Side-chain replacements in a minibinder against RNA 2',3'-cyclic phosphodiesterase

The starting design was a 65-residue minibinder whose four helices and connecting loops lay against strands and loops of its target, an RNA 2',3'-cyclic phosphodiesterase from Bacillaceae. Every structure here was predicted, and every binding outcome was inferred from those structures rather than measured.

Target sequence: MTGQQTHYFYALELPGETKEILKGTIHSLQGELPFKTWVHPQDLHITLAFLGNAPEAKIQAANEVIDAALKNEASFKMEIDHLGIFGRKDSPRIFWAGLEESAELNDVRDAVFTACVDSGFTLETRPFSPHITIARKWVGEEAFTAVQLEAMNPFKKELTFQAERVVLYKTHLGKSPKYEPITLFPLASRS

Starting binder: MEFLDTDLLSELEAASYLQNWIEKNPEEFEEFKEYYSDEYGFFEQAEFDPNDIFELFQEFLKERQ

Predicted complex (target, then binder):
């Protein structure tokens, strides 16, 4: 029997209050949009770096560098302001809540990315496209259309939250919720 | 190489098959990721269910026979 695949990734954590608001949003969207799977509210996050299946010693080395890099980085405001998709336009594979551009988020991602590479990880080098995945794989009988994104956008008034922690998550396939927080990296409080 | 109907697999089964296929075809999996990203503008492995990745990777390999 092959061993169970275990994946790790670093993410920006969403505050519990933000997850509760998004839970309501997801519930409304589920009634209208036939996606195969919807992300459990406790699993909502912004991915910074995907490590995959990796030895714990290598992850621990990266953790030490990340901890040093982030301990003096200030917490900052984030804004959720639109919906988007990835994949085929008529049958998207990823449905997500989008974010206003944030130099602070980019800086945190760069620190995490650099720490991982310096610790020997080979990461994807394509540009960072920050987002919050909320559903996967369109299964509607009719084609998905961009008009649905505009009509269904619940964030015409932005949803603001404070980014306070980076988290190392472990994936538990076959479970819901599936992401276990392993290590927390608090950002510095300004208030 | 035998292609599988991923709709018949549990999440754990799909992840196990996917891992084995990646280990046997590591260069092809890197090519698949780049192809998918170029074609559809985005690929990150963590964003997909294992069944979806395995389905898409099998389709990619079929086109390259």
């Amino acid at each position: 029997m092959t061993g169970q695949q275990t994946h790790y990734f670093y993410a920006l954590e969403l505050p519990g209050e933000t997850k509760e608001i998004l839970k309501g949003t997801i519930h409304s969207l589920q009634g209208e949009l036939p996606f195969k799977t919807w992300v459990h509210p406790q699993d909502l996050h912004i991915t910074l770096a995907f490590l995959g299946n990796a030895p714990e010693a290598k992850i621990q080395a990266a953790n030490e560098v990340i901890d040093a890099a982030l301990k003096n980085e200030a917490s900052f405001k984030m804004e959720i302001d639109h919906l988007g998709i990835f994949g085929r336009k008529d049958s998207p594979r990823i449905f997500w809540a989008g974010l206003e551009e944030s130099a602070e988020l980019n800086d945190v991602r760069d620190a995490v990315f650099t720490a991982c590479v310096d610790s020997g990880f080979t990461l994807e080098t394509r540009p960072f496209s920050p987002h919050i995945t909320i559903a996967r794989k369109w299964v509607g009988e009719e084609a998905f259309t961009a008009v649905q994104l505009e009509a269904m956008n619940p964030f015409k008034k932005e949803l603001t939250f404070q980014a306070e922690r980076v988290v190392l998550y472990k994936t538990h396939l076959g479970k819901s919720p599936k992401y276990e927080p392993i290590t927390l990296f608090p950002l510095a409080s300004r208030s | 190489m035998e292609f599988l109907d991923t709709d018949l697999l549990s999440e754990l089964e799909a992840a196990s098959y996917l891992q084995n296929w990646i280990e046997k075809n590591p260069e092809e999996f890197e090519e698949f990721k780049e192809y998918y990203s170029d074609e559809y503008g985005f690929f990150e492995q963590a964003e997909f269910d294992p069944n979806d990745i395995f389905e898409l990777f099998q389709e990619f390999l079929k086109e390259r026979q």

At the center, binder Glu47 reached from a loop to hydrogen-bond with target Thr47, His131 and Thr133, while binder Asp49 engaged target Thr37 and Arg136. Around them, the binder's Phe42 lay against target Phe86 and His131, its Leu12 met target Leu173, and its Asp52 and Glu55 paired with target Arg93 and Lys137. This design was the first lead, and each trial made replacements in the current lead.

Trial 1 changed glutamate 30 to lysine and aspartate 49 to asparagine, and predicted affinity fell. Lys30 removed a like-charge approach to target Glu124 but found no stable partner. Neutral Asn49 lost the salt bridge to target Arg136 and the hydrogen bond to Thr37, which may have outweighed any relief from repulsion.

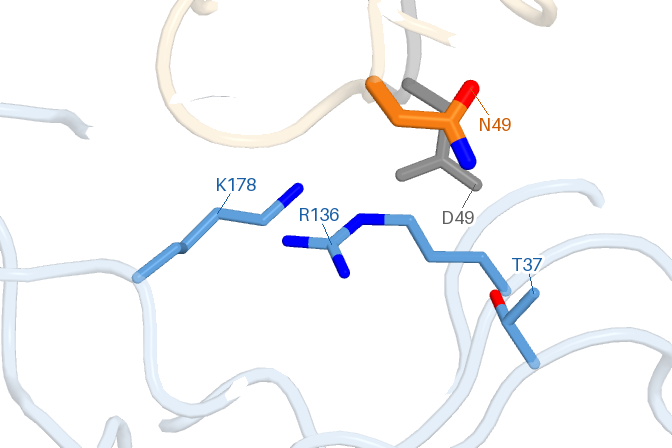
Aspartate 49 to asparagine, with the old side chain gray, the new one orange, and target Thr37, Arg136 and Lys178 blue. Throughout, dashed lines are the polar contacts of just the one model drawn; a bond that most other predictions lack is treated as absent in the text.

Trial 2 changed glycine 41 to tyrosine and phenylalanine 42 to tryptophan. Predicted affinity rose. Where glycine had made no lasting contact, Tyr41 rested against target Glu124 and Arg126 and hydrogen-bonded to the Pro127 backbone. Trp42 kept target Phe86 and exchanged His131 for Gly87 as the binder shifted. The added aromatic surface probably covered these loops better, though neither replacement was tested alone. Both were carried forward in the current lead.

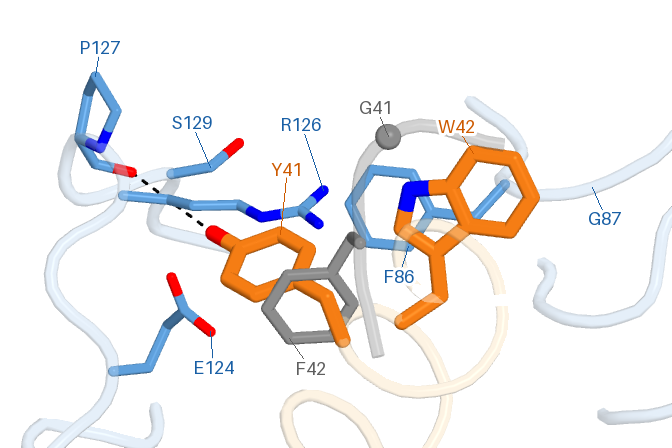
Glycine 41 to tyrosine and phenylalanine 42 to tryptophan near target Phe86, Gly87, Glu124 and Arg126, with the old binder laid onto the new pose.

In trial 3, threonine 6 to valine and alanine 46 to glycine made predicted affinity fall sharply. Val6 lost a marginal contact with target Lys36. Ala46 had touched target Ile94 and bonded through its backbone to Arg136, whereas Gly46 only grazed the surface. The binder moved, and its Asp7 lost a salt bridge to target Lys137, so the cost may have been spread across the interface.

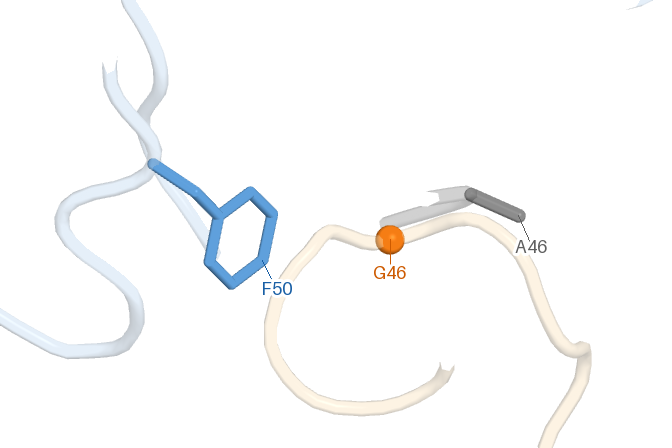
Alanine 46 to glycine near target Phe50, with the old binder laid onto the new pose.

Trial 4 combined leucine 12 to isoleucine with alanine 46 to glycine, and predicted affinity again fell steeply. Leu12 had reached target Gln5, Leu173 and Gly174; isoleucine, which branches nearer the backbone, kept only Leu173. Gly46 gave up the same contacts as before, and the two effects could not be separated.

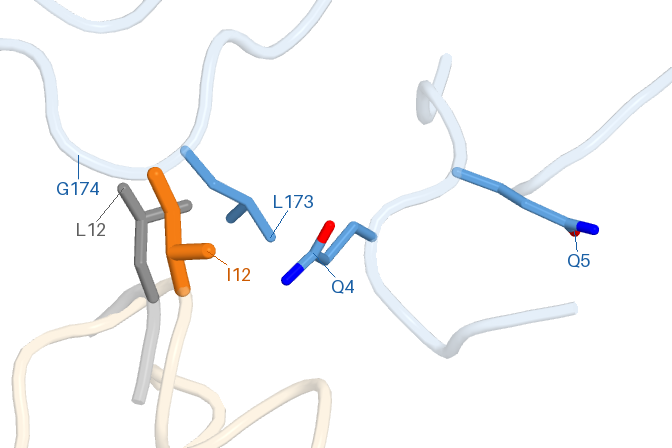
Leucine 12 to isoleucine beside target Gln5, Leu173 and Gly174.

Trial 5 changed tyrosine 40 to arginine and glutamate 55 to aspartate. A large fall in predicted affinity followed. Tyr40 had no stable contact, and Arg40 merely brushed target Arg126, a like charge. Asp55 kept the salt bridge to target Arg93 but lost that to Lys137, plausibly because aspartate is one carbon shorter.

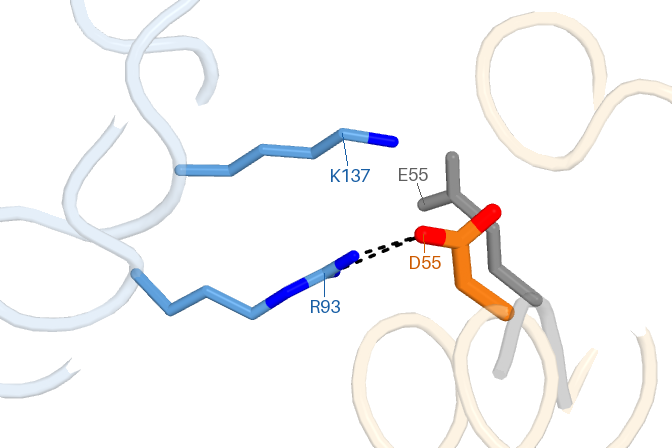
Glutamate 55 to aspartate beside target Arg93 and Lys137.

With phenylalanine 29 to tyrosine and tryptophan 42 to glycine in trial 6, predicted affinity fell far below that of the current lead. Binder position 29 held no lasting contact in either form. Gly42 lost the packing against target Phe86 and Gly87, and the pose changed. Removing the large ring was the likelier cause, and glycine may also have loosened the third helix.

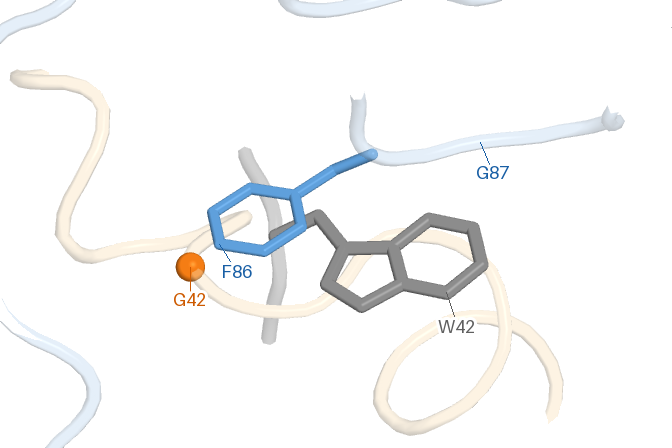
Tryptophan 42 to glycine beside target Phe86 and Gly87.

Trial 7 changed leucine 12 to isoleucine, asparagine 51 to arginine and isoleucine 53 to phenylalanine, and predicted affinity fell. Ile12 retained target Leu173 and Gly174 but lost Gln5. Binder positions 51 and 53 had lacked stable partners, and enlarging them added only a glancing contact from Arg51 to target Thr37, apparently too little to offset what the shifted binder lost.

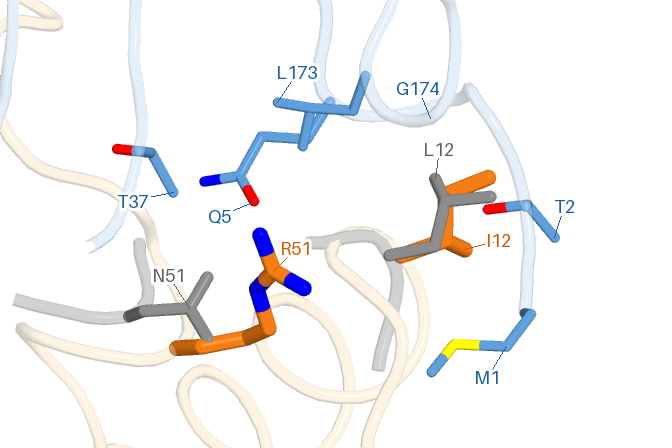
Leucine 12 to isoleucine and asparagine 51 to arginine, with target Gln5, Thr37, Leu173 and Gly174.

Trial 8 brought together leucine 12 to isoleucine, alanine 46 to glycine and asparagine 51 to arginine. Predicted affinity fell. Ile12 kept only target Leu173, and Gly46 lost alanine's hold on target Ile94 and Arg136. The fall was smaller than in trial 4, which lacked only Arg51, but that arginine made no stable contact to explain the difference.

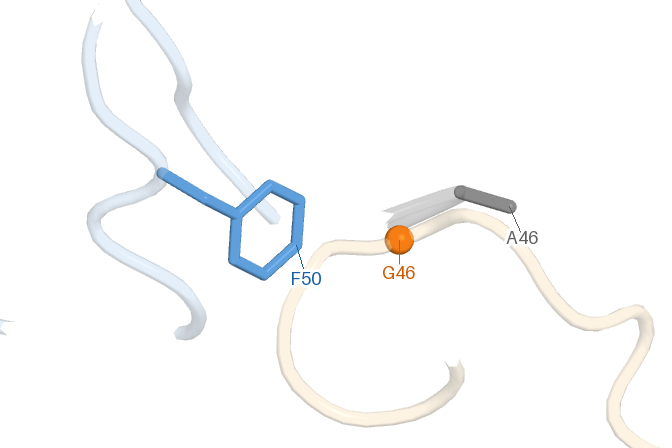
Alanine 46 to glycine beside target Phe50, with the old binder superimposed on the new pose.

In trial 9, leucine 12 to asparagine and aspartate 52 to tyrosine produced a steep fall in predicted affinity. Polar Asn12 only skimmed the patch around target Leu173 that leucine had covered. Tyr52 lay against target Arg93 but could not preserve aspartate's salt bridge. Lost nonpolar packing and lost charge pairing may both have contributed.

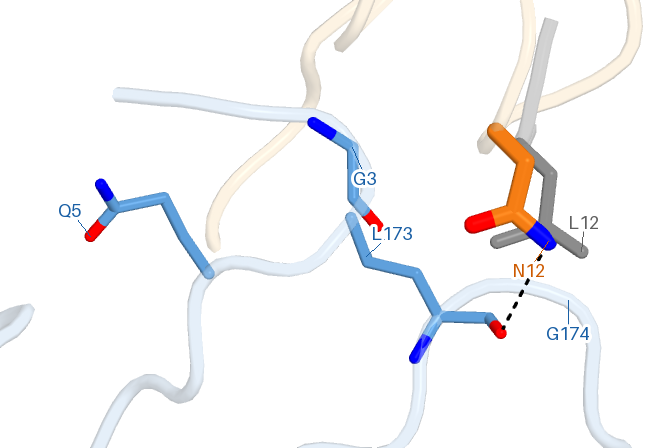
Leucine 12 to asparagine near target Gly3, Gln5, Leu173 and Gly174.

Trial 10 changed leucine 18 to phenylalanine, tyrosine 41 to asparagine and glutamate 55 to tyrosine. Predicted affinity fell sharply. In the current lead, Leu18 touched target Gly3, Tyr41 covered target Glu124 and Arg126, and Glu55 paired with target Arg93 and Lys137. The variant could not be placed reliably, so its contacts were unknown.

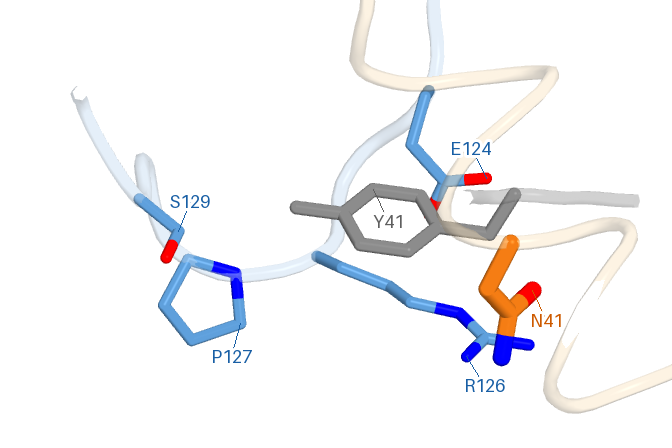
Tyrosine 41 to asparagine near target Glu124, Arg126 and Pro127, with the variant laid onto the earlier design's pose.

Trial 11 changed leucine 9 to methionine, alanine 46 to glycine and phenylalanine 48 to methionine, and predicted affinity rose. Position 9 remained without a stable partner, and Gly46 again made only light contact. Phe48 had rested on target His7 and Phe50, whereas flexible Met48 lay against target Arg93. In the shifted pose, binder Glu39 gained a salt bridge to that arginine, and binder Trp42 reached target Ile94. Since Gly46 had also appeared in designs that fared worse, the gain probably depended on its companions or on the combination. All three replacements entered the current lead.

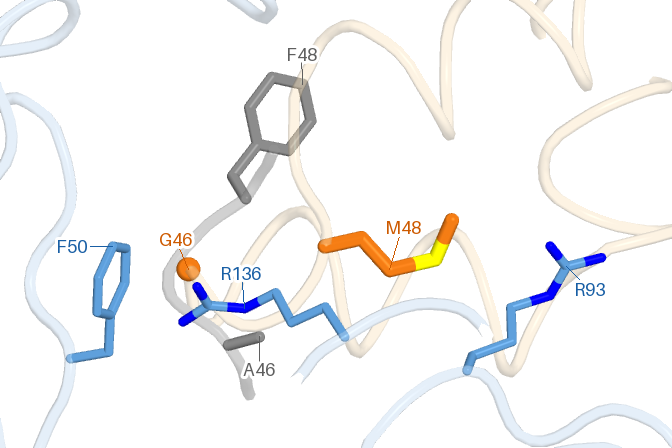
Alanine 46 to glycine and phenylalanine 48 to methionine near target Phe50, Arg93 and Arg136, with the old binder laid onto the new pose.

In trial 12, threonine 6 to valine, leucine 12 to isoleucine and asparagine 20 to glutamate left predicted affinity about level. Positions 6 and 20 had no lasting contacts before or after. Ile12 kept target Leu173 and lost Gln5, suggesting that the latter contact was dispensable here. The replacements were not kept.

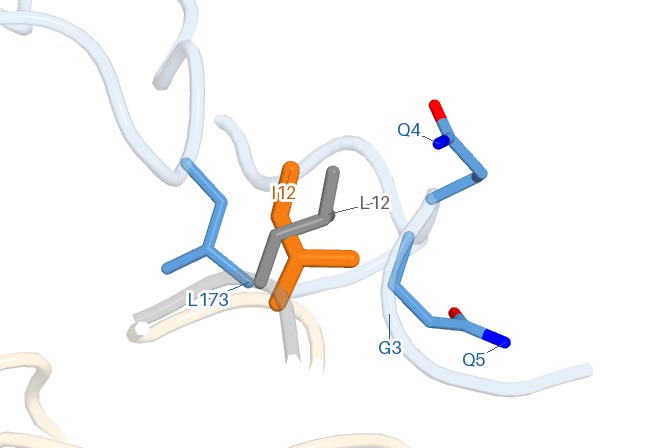
Leucine 12 to isoleucine near target Gly3, Gln4, Gln5 and Leu173.

Trial 13 changed serine 16 to histidine, glutamate 39 to serine and glutamate 47 to tyrosine. The fall in predicted affinity was large. Ser16 had no stable partner, but Glu39 had paired with target Arg93, and Glu47 had hydrogen-bonded to target His131 and Thr133. A bulky ring may have fitted that polar site poorly, although no trustworthy pose emerged to show it.

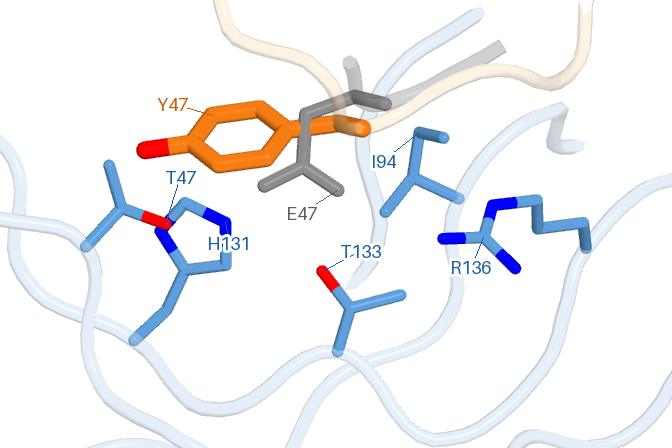
Glutamate 47 to tyrosine with target Ile94, His131, Thr133 and Arg136.

After aspartate 7 to glutamine, serine 16 to alanine and glutamate 47 to alanine in trial 14, predicted affinity fell steeply. Gln7 traded a salt bridge with target Lys36 for a hydrogen bond and packing, while Ala16 grazed target Gly3. Ala47 kept target Ile94 and the backbone bond to Arg136 but lost the bonds to His131 and Thr133. Binder Asp49 also lost its partners, suggesting that Glu47 helped position the loop.

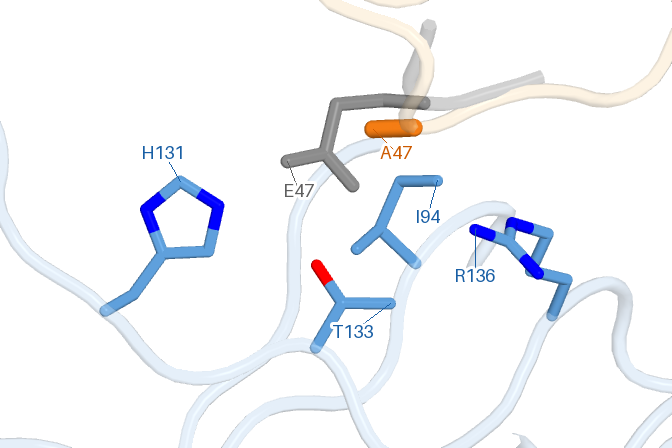
Glutamate 47 to alanine beside target Ile94, His131, Thr133 and Arg136.

Trial 15 paired glutamate 39 to serine with glycine 46 to glutamate, and predicted affinity fell sharply. Ser39 lost the salt bridge and packing with target Arg93. Glu46 gained a backbone hydrogen bond to target Arg136, but the binder moved, separating its Trp42 and Glu47 from target Ile94. The new contacts apparently did not repay those losses.

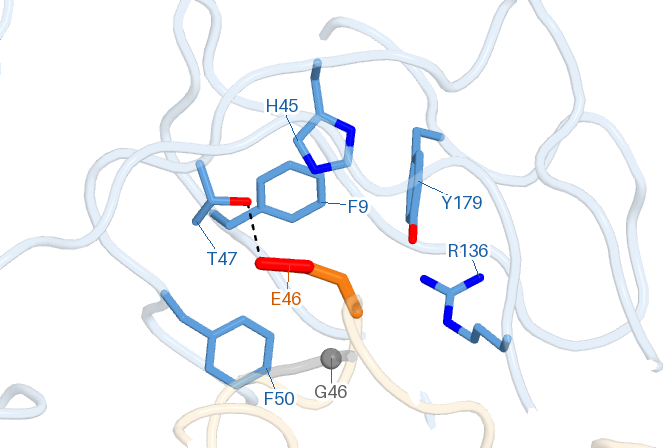
Glycine 46 to glutamate near target Phe50, Arg136 and Tyr179.

The best design was that of trial 11, which carried Met9, Tyr41, Trp42, Gly46 and Met48. Its predicted affinity was far above that of the start, and its interface was modelled with confidence.

Final binder: MEFLDTDLMSELEAASYLQNWIEKNPEEFEEFKEYYSDEYYWFEQGEMDPNDIFELFQEFLKERQ

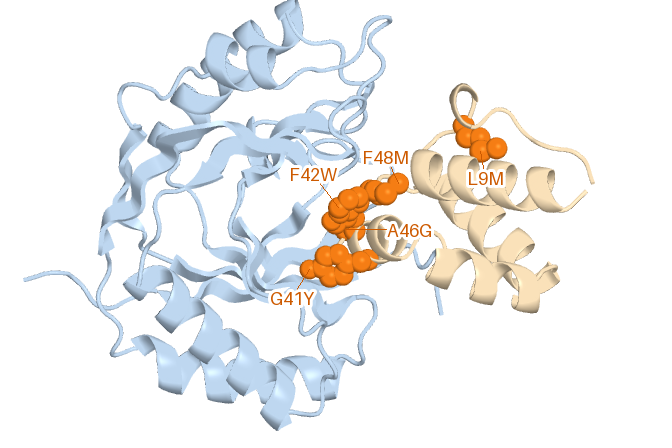
The final complex, with the target pale blue, the binder pale orange and the side chains that differ from the start as orange spheres.

The predictions favored acidic binder residues facing this target's polar and basic groups: Glu47 for His131 and Thr133, Asp49 for Thr37 and Arg136, Glu39 for Arg93, and Asp7, Asp52 and Glu55 for the Lys36 and Lys137 patch. They also favored large aromatics at binder positions 41 and 42, covering target Arg126 and Phe86, and leucine at position 12 against target Leu173, with isoleucine tolerated in the final background. Binder Gly46 was favored only alongside Met9 and Met48. Because replacements always came in groups, each preference remained an inference, but the changes to avoid appeared to be neutralizing or shortening the interface acids, stripping the rings from positions 41 and 42, and making position 12 polar.